Side-chain replacements in a minibinder against a Vagococcus protein-disulfide isomerase

A cysteine, followed by a proline and a tyrosine at the start of a helix, marked our site on the target, a protein-disulfide isomerase from Vagococcus. Every structure and binding effect described here was computed rather than measured.

The target sequence: MGMTDVDVTKINTETGIKIGDDNAPTKIVEFINLRCPYCRQWSDEKDDLLQELVNEGKIQRIIKLFNKEKPALTKGNVMHGFVPNDASAISAIRSIYETQDTWGDLEDHTEIANFAESTLSLTRQNSEEISQAIVKEAEEANVFFIPTVIVGNQVFDQKISNEELLKLLK

The starting minibinder, 85 residues long: VNYYKKMNDDEEGLTPAEREIVELLMKLIRTNDDDEYKELAKKIKDALEKHKISPEVKRVVALIMERAYFYYPKEYKEVIKAVNR

In silico complex, binder last:
């Protein structure tokens, strides 16, 4: 089937939100969309483990907020525009995931943006250029599914066990 | 770990029905149109019900459809039922 072979040579570790030391020995690249419940599962199950490794200087997370055209996911594209590219990014992403069932039921993208600003106290970011670069990277690398997570030559999704993930990251 | 191994028209082990399913899957993963997705899923289901399909191709169908559970739960259930019969 050649339909989902990810070309890891097309994946960079510079574009996206960087969490952790640039000099960390291991980079973990995470293509996600904030409307996707499987991406929420990844966050719910792995964030604490990953943060511990970040704090120890062992990994850097490179979070690529991947705008999708599939109708069920375009609401997440709106929320991507409200994630700051700084130390508060993970907290913002968590608040977006925690309220996913609420803003995900809003049909009007303007209402979703208002929810981000009014309820989540988030600020609109100037992220369009970065978002377009991530979409282009995903297309060139043949990344279609989310979450798609890359560590070196290993490509996986939210179903990886914590034990297997730790083996890849140590 | 790559999710799937690349296949092409040069592989001699696929039947015409199996090639049809692979082509439908390629369109299905790339479409952004809900109606087209549902139509493609129905065609995959119908082909699985009409033809003898290898366990290898059935496994790939199942892996692709696993991602559909949230977005297209009806189509997921129908295709998986056809995979498992």
């Amino acid at each position: 089937m050649g339909m989902t072979d990810v070309d890891v040579t097309k994946i960079n570790t510079e574009t996206g939100i960087k969490i952790g030391d640039d000099n960390a020995p291991t980079k973990i690249v995470e293509f996600i969309n904030l409307r996707c419940p499987y991406c929420r599962q990844w966050s719910d199950e792995k964030d604490d483990l990953l943060q511990e490794l970040v704090n120890e200087g062992k990994i850097q997370r490179i979070i690529k907020l991947f705008n999708k055209e599939k109708p069920a996911l375009t609401k997440g594209n709106v929320m991507h525009g409200f994630v700051p590219n700084d130390a508060s990014a993970i907290s913002a992403i968590r608040s977006i995931y925690e309220t996913q069932d609420t803003w995900g039921d809003l049909e009007d993208h303007t209402e979703i943006a208002n929810f981000a600003e009014s309820t989540l106290s988030l600020t609109r970011q100037n992220s369009e250029e970065i978002s377009q670069a991530i979409v282009k990277e995903a297309e060139e690398a043949n990344v279609f599914f989310i979450p798609t997570v890359i560590v070196g030559n290993q490509v996986f999704d939210q179903k990886i066990s914590n034990e297997e993930l730790l083996k890849l990251l140590k | 770990v790559n999710y799937y191994k690349k296949m092409n028209d040069d592989e001699e082990g696929l039947t015409p029905a199996e090639r049809e399913i692979v082509e439908l899957l390629m369109k299905l993963i790339r479409t952004n149109d809900d109606d087209e997705y549902k139509e493609l899923a129905k065609k995959i289901k119908d082909a699985l019900e009409k033809h003898k399909i290898s366990p290898e191709v059935k496994r790939v169908v199942a892996l692709i459809m696993e991602r559909a559970y949230f977005y297209y739960p009806k189509e997921y259930k129908e295709v998986i039922k056809a995979v498992n019969r």

That cysteine was the target's Cys36, and the binder faced the surrounding surface mainly with its first, second and fourth helices. Each round made replacements in the parent sequence, meaning the best binder so far.

Round 1. With methionine 7 to tyrosine, predicted binding strength stayed about the same, and the parent sequence was kept. In the binder's first helix, methionine had only grazed the target's Gly2, and tyrosine only grazed its Met1, so the ring apparently found little to rest against.

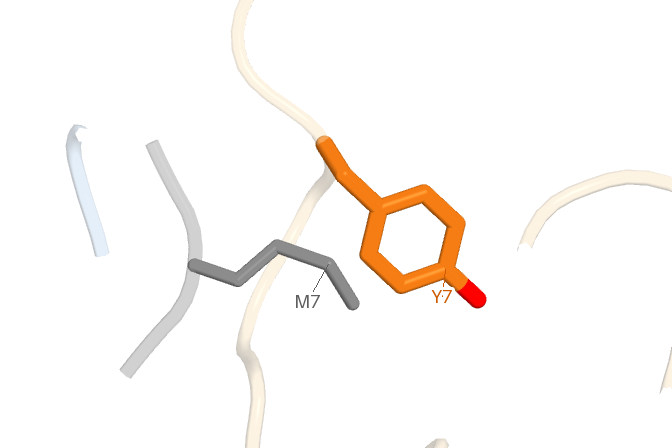
Methionine 7 (gray) to tyrosine (orange), with the old binder laid onto the new pose and no target residue (blue elsewhere) near enough to draw. Throughout, dashed lines are the polar contacts of just the one model drawn; the text counts only contacts that most of the models share.

Round 2. Lysine 5 to histidine, with aspartate 34 to valine, yielded a binder expected to grip less firmly, and both were dropped. Lys5, in the first helix, had brushed the target's Gly2 and Asp5, while Asp34, in the third, had rested on its Pro71. The variant could not be placed reliably, and neither replacement could be blamed individually.

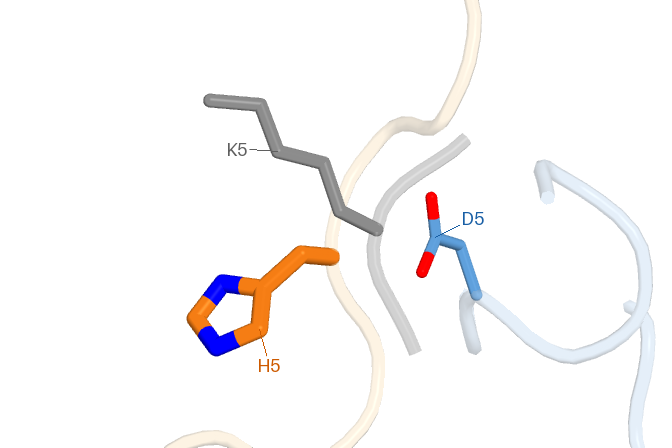
Lysine 5 to histidine, overlaid on the earlier pose beside target Asp5.

Round 3. Lysine 6 to isoleucine, with tyrosine 72 to phenylalanine, was predicted to be detrimental, and the parent sequence stood. Lys6, in the first helix, had lain against target Gly2 and hydrogen-bonded through its backbone to target Asp5. The binder's loop residue Tyr72 had skimmed target Lys70. Both replacements removed polar groups, but without a dependable pose the cause stayed open.

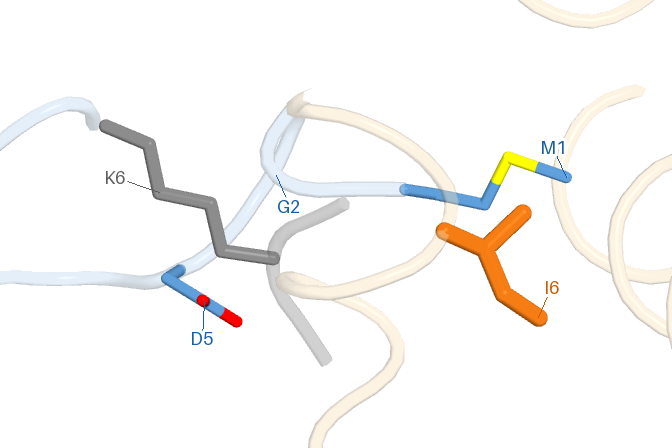
Lysine 6 to isoleucine, overlaid on the earlier pose with target Met1, Gly2 and Asp5.

Round 4. Modelling valine 1 to serine suggested essentially unchanged binding, so the parent sequence remained. At the binder's tip, valine's backbone had hydrogen-bonded to the target's Gln154 and Val155, whereas serine bonded only to the Val155 backbone. A few contacts shifted elsewhere, but the hydrophobic side chain itself seemed dispensable.

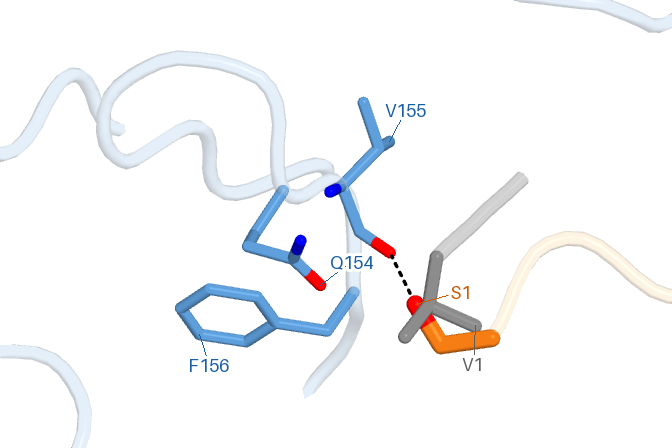
Valine 1 to serine, with target Gln154, Val155 and Phe156.

Round 5. Next came asparagine 32 to methionine with arginine 67 to glutamine, which appeared in the model to impair binding and went no further. The binder's loop residue Asn32 had hydrogen-bonded to target Glu69 and the backbone of target Lys70. Arg67, in the fourth helix, had leaned on the target's Phe145, bonded to its Ile146 backbone and formed a salt bridge with its Asp157. No reliable pose emerged, and losing either the amide at 32 or the charge at 67 could have been responsible.

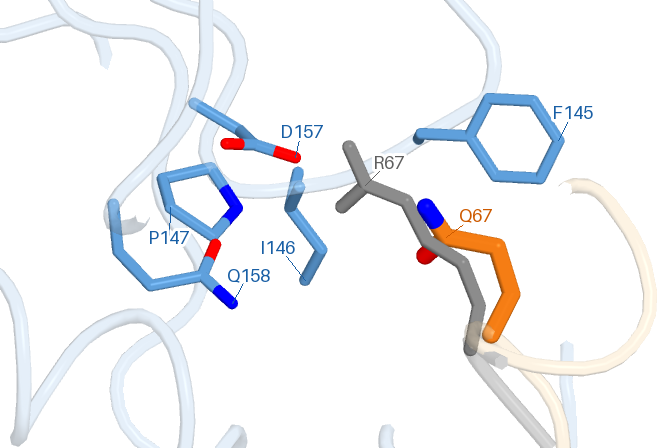
Arginine 67 to glutamine, overlaid on the earlier pose near target Phe145, Ile146 and Asp157.

Round 6. For valine 1 to serine with arginine 67 to lysine, predicted binding strength grew, and both entered the parent sequence. Ser1 made no lasting contact. Lys67 kept the packing on target Phe145 and the salt bridge to target Asp157, but lacked arginine's hydrogen bond to the target backbone. Since serine alone had been neutral, lysine probably supplied the gain, though the contacts did not show how.

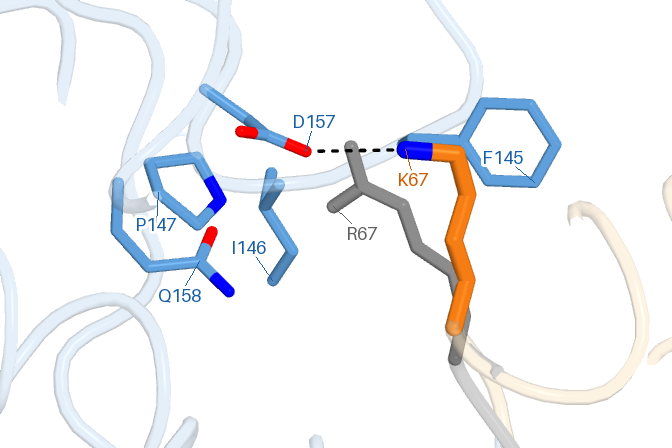
Arginine 67 to lysine, near target Phe145, Ile146 and Asp157.

Round 7. Tyrosine 72 to lysine gave a binder predicted to hold far less firmly, and it was set aside. The tyrosine's faint touch on target Lys70 hardly explained this, and the variant had no trustworthy pose. Perhaps the two lysines repelled each other, or the ring had supported the binder's own loop.

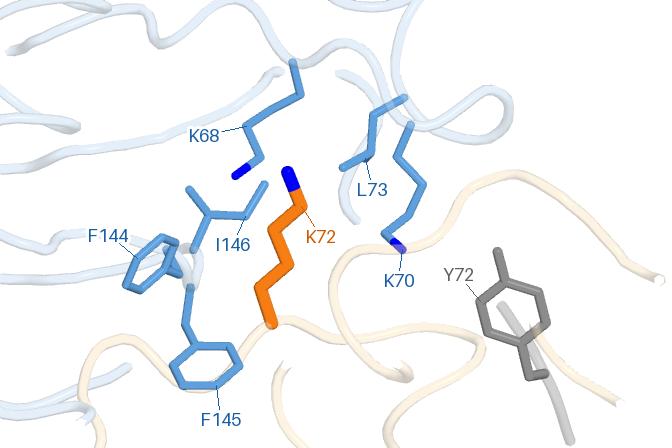
Tyrosine 72 to lysine, overlaid on the earlier pose near target Lys68, Lys70, Leu73 and Phe144.

Round 8. Arginine 30 to glutamate, with phenylalanine 70 to serine, was predicted to be highly detrimental, and neither was kept. Arg30, in the second helix, had rested on target Phe144, while Phe70, in the fourth, had covered target Arg35, Pro37 and Tyr38. The model found no convincing placement, and the charge reversal could not be separated from the loss of the ring.

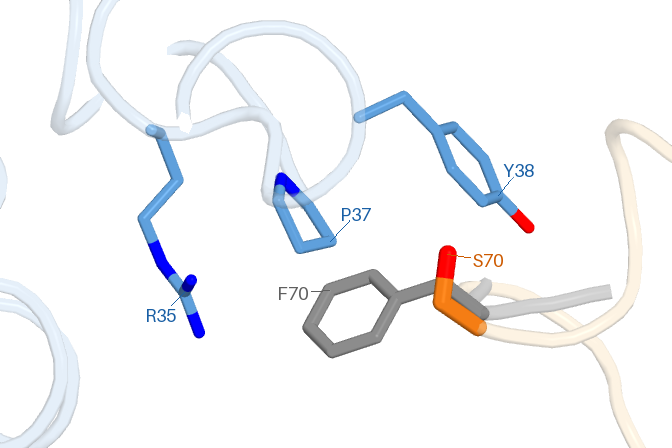
Phenylalanine 70 to serine, overlaid on the earlier pose with target Arg35, Pro37 and Tyr38.

Round 9. The calculation for tyrosine 71 to leucine suggested better binding, and leucine was carried forward. This fourth-helix position traded contact with the target's Ala72 and Leu73 for its Lys70, whose long carbon chain plausibly suited leucine. Next door, the binder's Phe70 reached target Cys36 but lost a backbone hydrogen bond to target Tyr38. Farther off, binder Tyr4 settled against target Phe145.

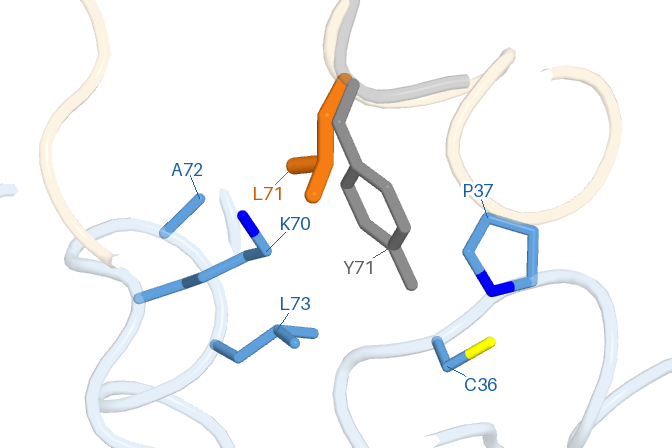
Tyrosine 71 to leucine, near target Lys70, Ala72 and Leu73.

Round 10. Aspartate 9 to leucine, when modelled, appeared to impair binding severely and was discarded. Neither side chain steadily touched the target from this loop. The pose shifted, however, parting binder Tyr4 from target Thr4 and Phe145, and binder Asn8 from target Gly2, despite new contacts elsewhere. The effect was probably indirect, through the loop's shape.

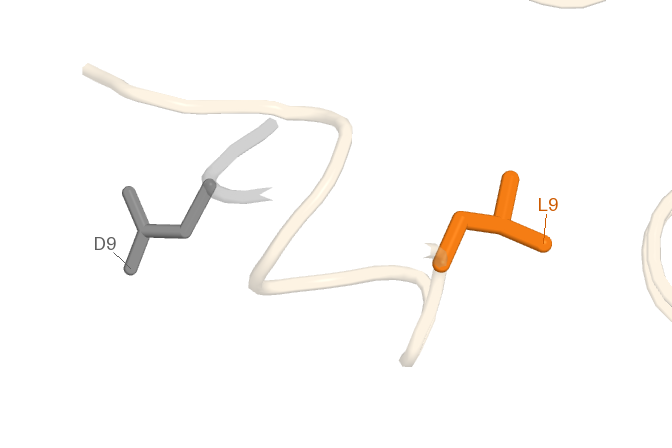
Aspartate 9 to leucine, with the old binder laid onto the new pose and no target residue near enough to draw.

Round 11. With asparagine 32 to serine, predicted binding strength shrank sharply, so asparagine stayed. It had hydrogen-bonded to the target's Glu69 and nestled against both that residue and Lys70. Serine merely touched Glu69, and was presumably too short to make the same bond.

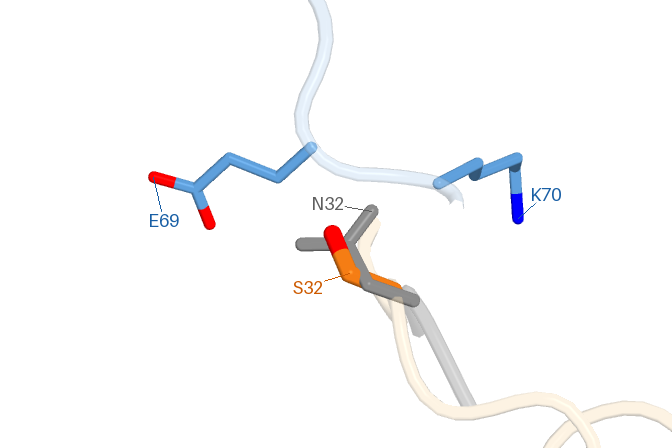
Asparagine 32 to serine, with target Glu69 and Lys70.

Round 12. Phenylalanine 70 to tryptophan produced a binder expected to grip more firmly, and it became the parent sequence. Tryptophan retained the contacts with the target's Cys36, Pro37, Tyr38 and Leu73 and added its Arg35. The broader ring likely covered this patch more fully, although binder Tyr4 slipped off target Phe145.

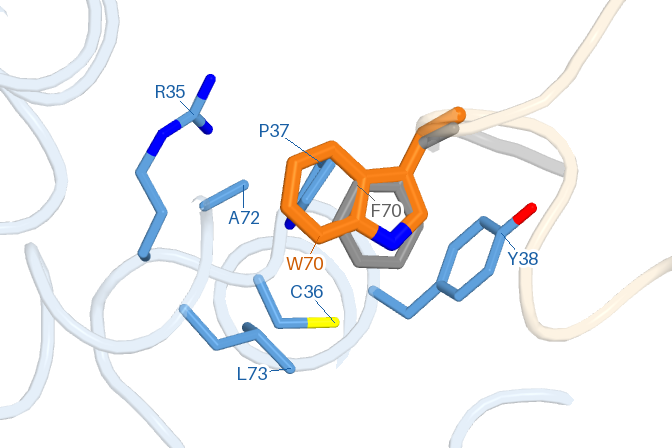
Phenylalanine 70 to tryptophan, among target Arg35, Cys36, Pro37, Tyr38 and Leu73.

Round 13. Aspartate 9 to proline was predicted to be beneficial and was adopted. Where aspartate had made no stable contact, proline just grazed target Met3. In the first helix, however, binder Tyr4 gained packing on target Val6 and a hydrogen bond to target Thr148, while binder Met7 met target Thr4. Leucine had also removed the charge, so proline's restraint of the backbone was the likelier explanation.

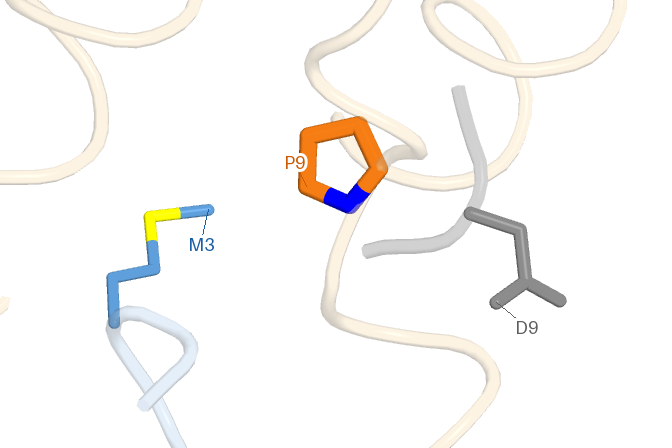
Aspartate 9 to proline, with the old binder laid onto the new pose beside target Met3.

Round 14. Evaluating leucine 71 to phenylalanine suggested poorer predicted binding, and leucine remained. The ring kept the contact with target Lys70 and spread onto target Ala72 and Leu73. Although hydrogen bonds appeared elsewhere, binder Trp70 lost Leu73 and binder Ile64 lost target Met3. An aromatic ring at 71, like the earlier tyrosine, may have competed with its neighbour for space.

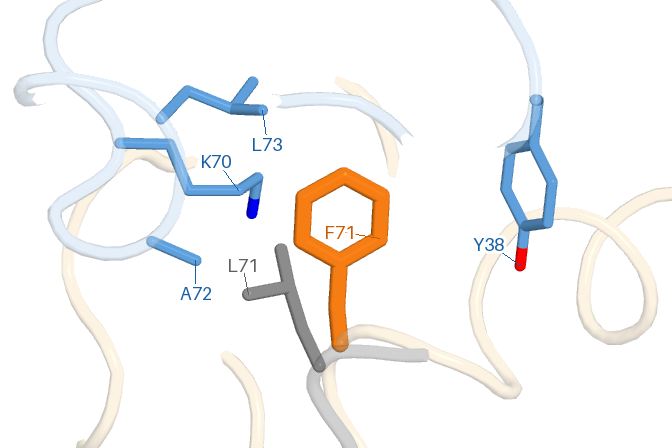
Leucine 71 to phenylalanine, with target Tyr38, Lys70, Ala72 and Leu73.

Round 15. Here the model carried tryptophan 70 to proline, which appeared to weaken binding greatly and was not retained. Proline still touched the target's Pro37 and Tyr38, but gave up its Arg35, Cys36 and Leu73. Binder Ile29 and Ile64 also left target Met3. Besides offering less surface, proline may have distorted the fourth helix.

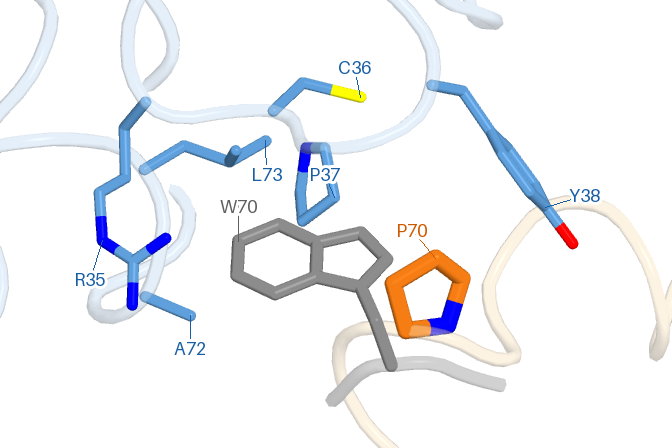
Tryptophan 70 to proline, among target Arg35, Cys36, Pro37, Tyr38 and Leu73.

The best design overall came from round 13, with a confidently modelled interface and far better predicted binding than the start. It carried valine 1 to serine, aspartate 9 to proline, arginine 67 to lysine, phenylalanine 70 to tryptophan and tyrosine 71 to leucine.

Its sequence: SNYYKKMNPDEEGLTPAEREIVELLMKLIRTNDDDEYKELAKKIKDALEKHKISPEVKRVVALIMEKAYWLYPKEYKEVIKAVNR

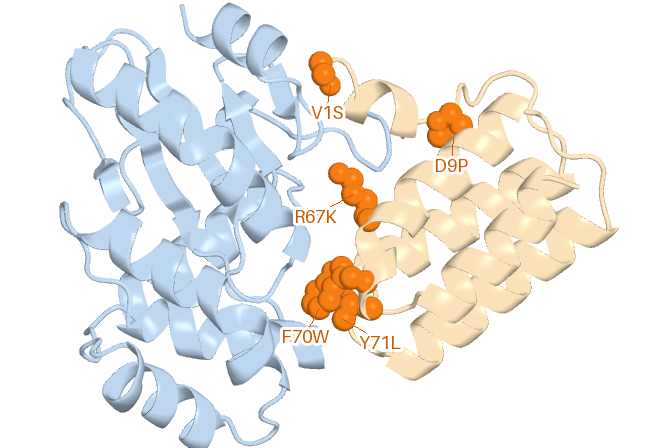
The final complex, with the target pale blue, the binder pale orange and side chains differing from the start as orange spheres.

So what did this target want? The predictions favored a broad aromatic at binder position 70, over the target's Cys36 patch, with leucine beside it at 71. They favored lysine at 67, paired with target Asp157, asparagine at 32, reaching target Glu69, and proline in the loop at 9. In the final model, binder Tyr4, Met7 and Asn8 also held the target's N-terminal stretch, while binder Leu25, Met26, Ile29 and Ile64 gathered around target Met3, a hydrophobic cluster that was never varied. The replacements to avoid, by these predictions, were proline at 70, an aromatic at 71, a short serine at 32, leucine at 9 and lysine at 72.